Mutating a minibinder against an S-layer homology domain protein

The target is an S-layer homology domain-containing protein from Bacillota.

Target sequence: MSRQKPFLNRNDDESTNEHGQYKKRLFVDVGTEFEEVEARVVEPYSPPTPIPKVTELRILDGPSHIHHSGMSVYKTSFSLLFNSRQAYAKYMSYAGWTHKFYDERGQIYTGTVEDIKAVSHEANRRYLVEVSLILIKKDSFIKKDRFSYTDIGGHWAEHNIRDMANLGLVSVVSSNGDPVLLFRPNDYMTRAEFTLTLNRTKKLVERLVRE

Starting binder sequence: SPKERLIEAMERLLEAVERGESKEKIVERNMEVLDALEGLLKDPEAVYGVFSIMTYFARNKGRLSPEKVREVIERVR

The two are predicted to dock like this:
């Protein structure tokens, strides 16, 4: 089995397990930001599955968020095993707020709790919450390299080049739409190439302030 | 010289990181480093080094380690 190359997204230090699966992660909006819930996502787990279309036939445009957005809606369920009583209590105070779920395939979903059942066992010091979420998929994102370069393997800058390409800072597709096969890591950067990469990098860095 | 200007910009960035200055200030220092790179496009250590600072910053959600910046400064010297 081949392992995925270094990641490109919000799970920067995460790798896949031996089956090519990412760690499932849950975040909740605590005001101006999403914080990761201090719990493990554990079984029983039902991966995000599309909801049958029947309910969409009855939804008027107007104020309905599901119909007027044209969004696909998913359901998922799992259990949260909390690390501490404090983590459990904190989550329960925000459970009515927006959630962001990262699944094992590298997909990112946003939604809210549909159903919640707390199962706490003080005698066992076990804080378990069963949740069902209604999700709208925000990003469809495959953790693969975005480039097709054939000439960077073993180069001293290889990791830097991979990061730049996967962050969209250097070209991976030619003007024809064909994949760029040669990065040419030992060639000097032209002024035009530098200007493009510079502008893309500045925009990336500026976006990070906003988060 | 262009090399000296780049190193000076990176040292200001390092100082801001070490002091724990605001994210807005760190971004300002990053911009100064990027602007200073233009004079060194024929120096691969400088080009890859500087962009590696920026990808590190992006990969770590707007955080930057002093060790990363020092490493690049030494490679450029």

All structures here are computed, and every verdict on binding comes from a prediction rather than a measurement.

1. The first mutant is L34I, in helix 2 of the binder, where the leucine packs against the target's L198 and T201. Predicted affinity for the target after L34I is sharply reduced, and the starting design stays. The mutant cannot be placed on the target with confidence, so there are no new contacts to read. Isoleucine is just as hydrophobic as leucine but branches at the beta carbon, which probably suits this helical site poorly.

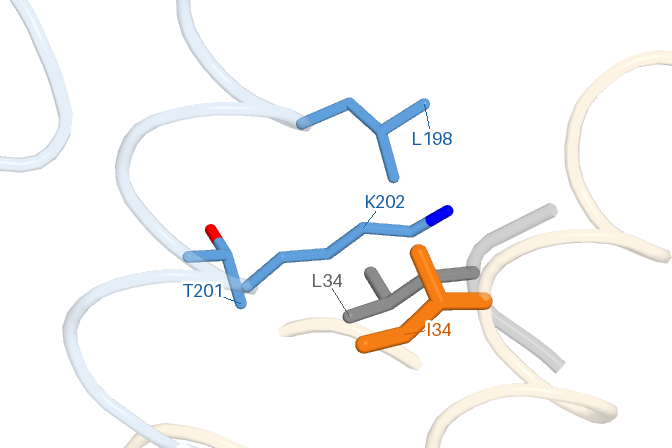
L34I beside target L198, T201 and K202, with the old side chain in gray, the new one in orange and target residues in blue. Here and below, any dashes link polar atoms that lie close in one sampled model; some don't hold up in repeat predictions, and the text doesn't count them.

2. Y48R replaces a helix 3 tyrosine that lies against the target's W156, A157, I161 and F183 and hydrogen-bonds to the backbone of P185. In the presence of Y48R, predicted binding appears greatly diminished. The arginine retains only W156, and the whole binder shifts: its E38 trades a salt bridge with target R191 for one with K202, and its K42 leaves target Y188. A flexible, charged chain is presumably a poor substitute for a ring in this largely nonpolar pocket.

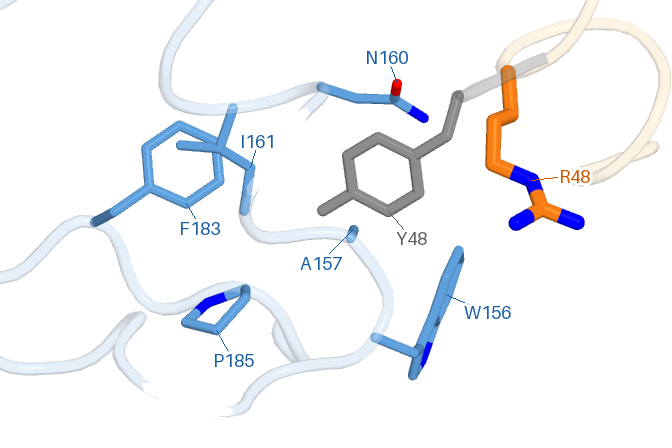
Y48R among target W156, A157, I161, F183 and P185.

3. F51M alters another helix 3 aromatic, which contacts the target's M164, F194, T197 and T201. Modelled binding with F51M worsens. Methionine still reaches M164 and T201 but misses F194 and T197. Being hydrophobic seems insufficient here, and the broad, rigid ring likely fills the space better.

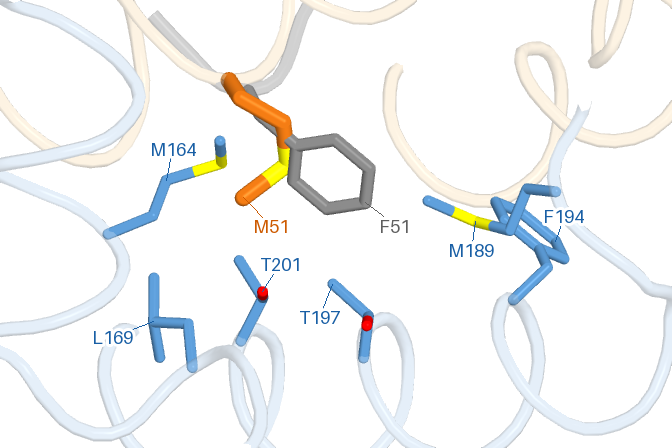
F51M with target M164, F194, T197 and T201.

4. E45K reverses a charge early in helix 3, where the glutamate rests on the target's W156. Expected affinity after E45K is essentially unchanged, so the starting design remains the best design so far. The lysine only grazes W156, while the binder's R59 picks up packing with target D163. The glutamate had no salt bridge to lose, which may explain the indifference to charge.

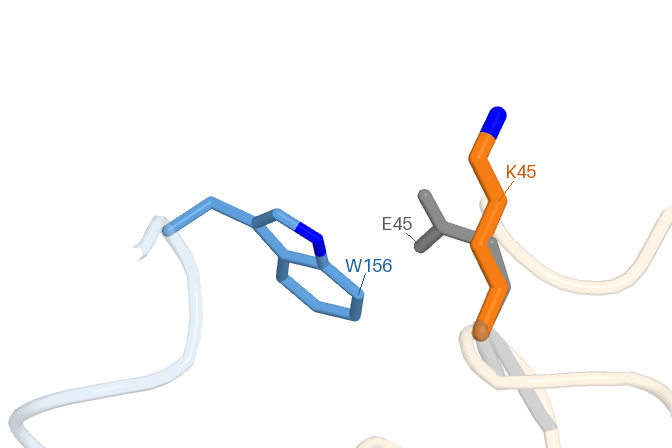
E45K near target W156, with the old binder laid onto the new pose.

5. F51P puts proline in place of the phenylalanine that sits on target M164, F194, T197 and T201. In the presence of F51P, computed binding appears severely diminished, and no reliable pose emerges. Like methionine, proline gives up the aromatic ring. It also lacks the amide hydrogen that a helix needs, so it probably distorts helix 3 as well.

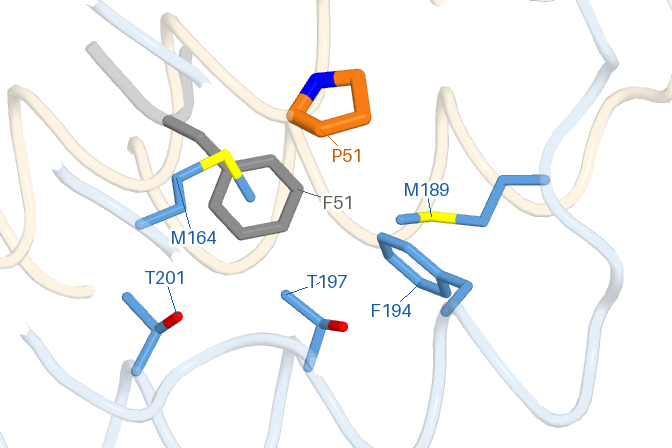
F51P laid onto the earlier design's pose, near target M164, F194, T197 and T201.

6. K42E reverses a charge in the loop between binder helices 2 and 3, where the lysine packs on the target's Y188. Predicted binding with K42E worsens. The glutamate still touches Y188, and binder R59 again gains packing with target D163, so the contacts do not explain the decline. One possibility is that another acid is unwelcome near the binder's own E38 and E45.

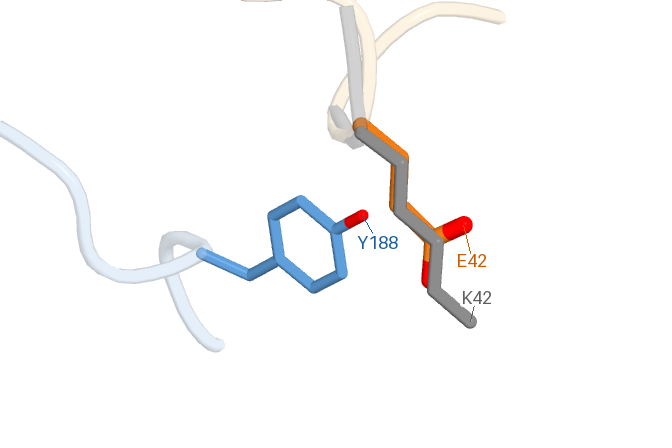
K42E next to target Y188.

7. A58N enlarges a small residue late in helix 3 that packs against the target's L204. Modelled affinity after A58N is greatly reduced. The complex is too uncertain for its contacts to be interpreted. I suspect that the methyl group fits closely against the leucine, leaving a larger, polar amide with too little room and no hydrogen-bonding partner.

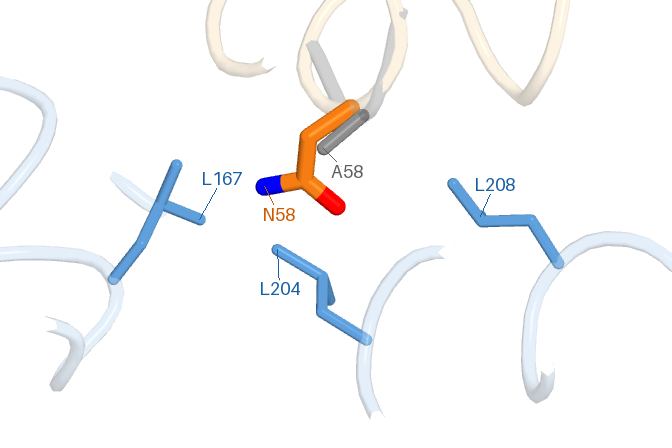
A58N laid onto the earlier design's pose, near target L167, L204 and L208.

8. Y48F removes just the hydroxyl from the tyrosine that packs on target W156, A157, I161 and F183 and bonds to the P185 backbone. In the presence of Y48F, predicted binding appears diminished, though less than with arginine. The ring keeps the same packing partners, but the hydrogen bond is gone. Together, the two mutants suggest that the ring seats the binder and the hydroxyl adds a useful polar anchor.

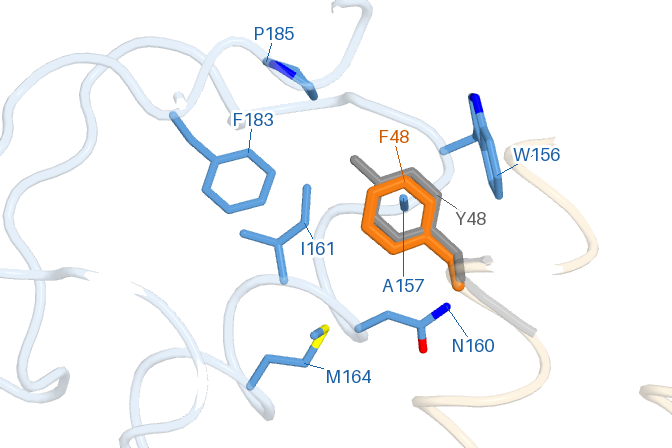
Y48F among target W156, A157, I161, F183 and P185.

9. T55V swaps a hydroxyl for a methyl group in helix 3, where the threonine touches the target's D163, M164 and L167. Computed binding with T55V worsens markedly. Valine keeps D163 and L167 but loses M164, a modest change that hardly accounts for so large an effect. The site may need both threonine's compact size and its polarity beside the aspartate, although no hydrogen bond is evident.

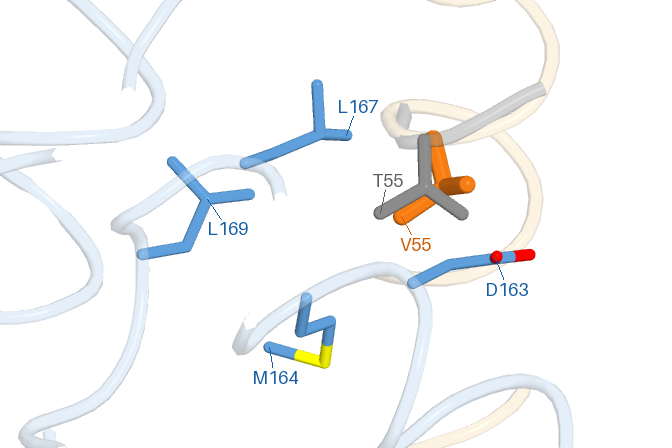
T55V with target D163, M164 and L167.

10. E38Y replaces a helix 2 glutamate that forms a salt bridge with the target's R191 and packs on F194. Predicted affinity after E38Y is reduced, leaving the starting design in place. The tyrosine packs on R191, F194 and L198 and hydrogen-bonds to T195, and binder L41 now touches R191 too. This broader contact apparently fails to make up for the lost charge pair.

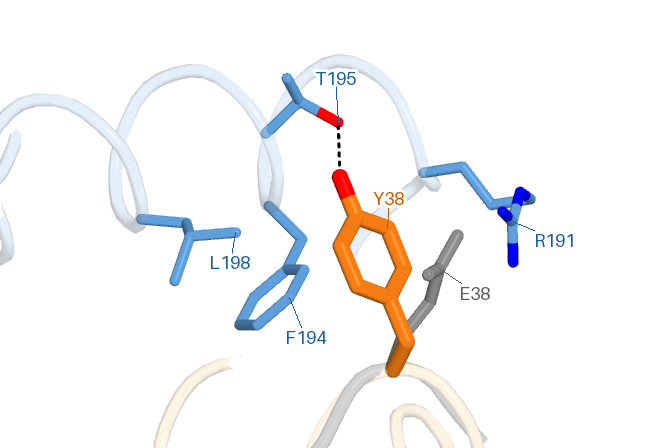
E38Y with target R191, F194, T195 and L198.

11. R59K exchanges one basic residue for another late in helix 3, where the arginine forms a salt bridge with the target's D13. In the presence of R59K, modelled binding appears enhanced, and this mutant becomes the best design so far. The lysine leaves D13 to pack against D163 and form a salt bridge there. D163 lies on the target helix that binder T55 already contacts, so the new pairing plausibly reinforces the main interface.

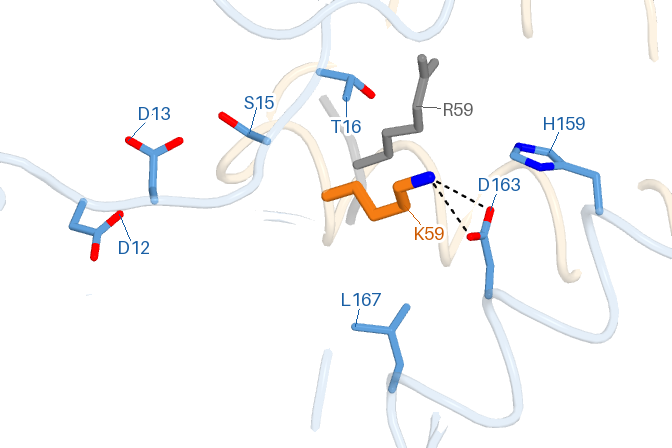
R59K with target D13 and D163 among the surrounding residues.

12. P44L, made on the R59K background, changes the proline at the start of helix 3, which touches only the target's W156. Predicted binding with P44L improves, and P44L/R59K is carried forward as the best design so far. Leucine keeps W156 and extends to N186 and Y188. The longer nonpolar side chain probably covers loop surface that proline could not reach.

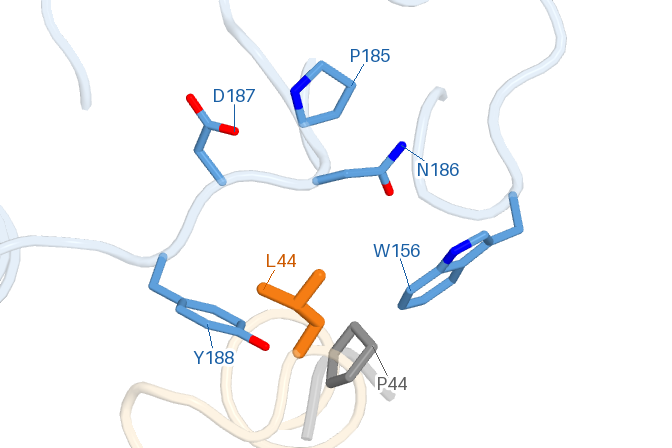
P44L against target W156, N186 and Y188.

13. T55Y, added to P44L/R59K, puts a large aromatic where the threonine meets target D163, M164 and L167. Expected affinity after T55Y is drastically reduced, and the mutant finds no dependable position on the target. The ring is likely too bulky to fit against this helix. Since the similarly sized valine also fared badly, both size and polarity seem to matter here.

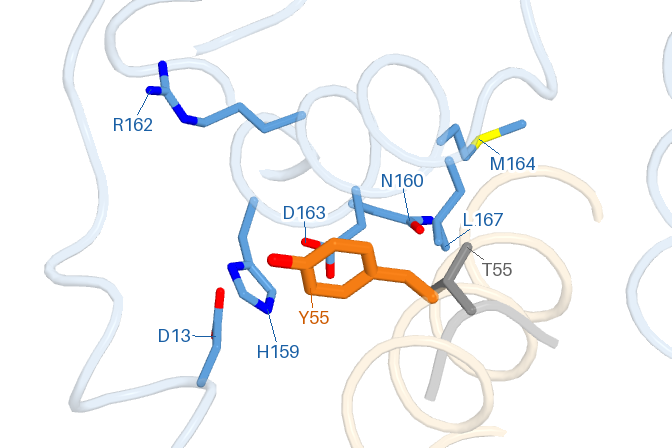
T55Y laid onto the earlier design's pose, near target D163, M164 and L167.

14. M31I changes a helix 2 methionine that lies across the target's K202, V205 and E206. In the presence of M31I, predicted binding appears largely unaffected relative to P44L/R59K, and the mutation is not kept. Isoleucine holds K202 and E206 but loses V205, while binder V27 gains E206. These small shifts may offset one another at a site bordered by long, flexible charged side chains.

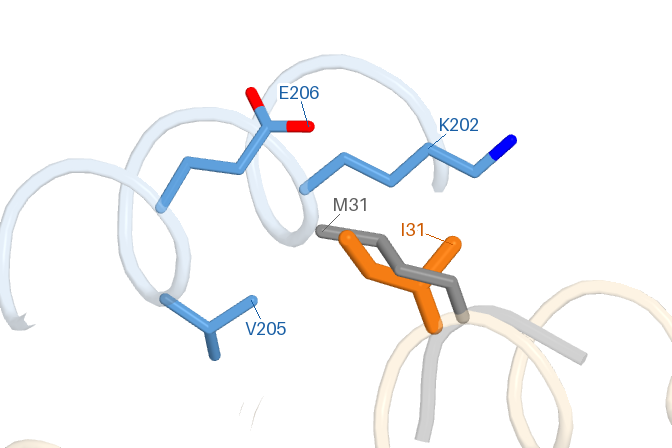
M31I with target K202, V205 and E206.

15. L34V shortens the helix 2 leucine that packs on target L198 and T201. Computed binding with L34V worsens compared with P44L/R59K. Valine keeps L198 and touches F194 but loses T201; elsewhere, binder M54 loses target V205 and binder A58 gains target L167. Valine and isoleucine are both beta-branched, which suggests that this site prefers leucine's shape. The contacts do not reveal why isoleucine, tested on the starting design, suffered more.

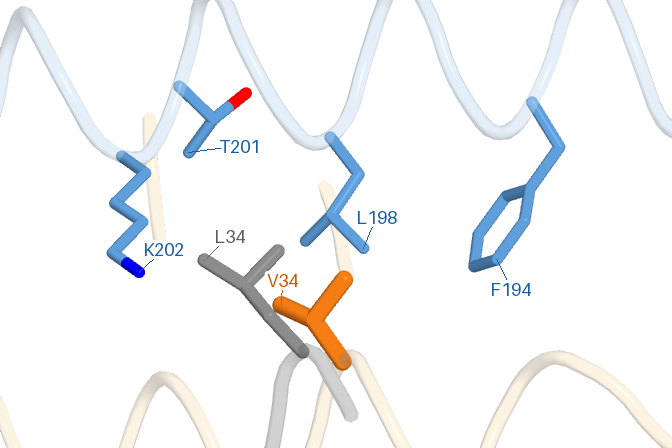
L34V with target F194, L198 and T201.

The best design overall is P44L/R59K, which has a confidently modelled interface and is predicted to bind far better than the starting design.

Final binder sequence: SPKERLIEAMERLLEAVERGESKEKIVERNMEVLDALEGLLKDLEAVYGVFSIMTYFAKNKGRLSPEKVREVIERVR

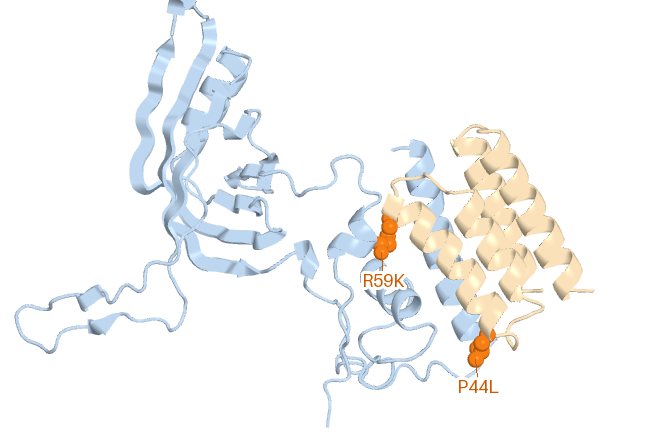
The final complex, with the target in pale blue, the binder in pale orange and the mutated side chains L44 and K59 as orange spheres.

For this target, the predictions favor a closely fitted nonpolar core laid across the helices that carry M164 and T201. On the binder, that means leucine at 34 against target L198 and T201, phenylalanine at 51 against M164, T197 and T201, and tyrosine at 48, with its ring among W156, I161 and F183 and its hydroxyl toward the P185 backbone. Small residues are preferred alongside them: threonine at 55 by target D163 and alanine at 58 against L204. Binder V27, M54 and F57 extend the packing over target V205, though none was mutated.

Around that core, the models favor glutamate at binder position 38 for target R191, lysine at 59 for D163, lysine at 42 on Y188, and leucine at 44 to span W156, N186 and Y188. Positions 31 and 45 look more tolerant, each on the evidence of a single mutation. The changes predicted to hurt are beta-branching at 34, removing the ring at 48 or 51, dropping the hydroxyl at 48 or 55, adding bulk at 55 or 58, putting proline within helix 3, placing an acid at 42, and trading the salt bridge at 38 for extra packing.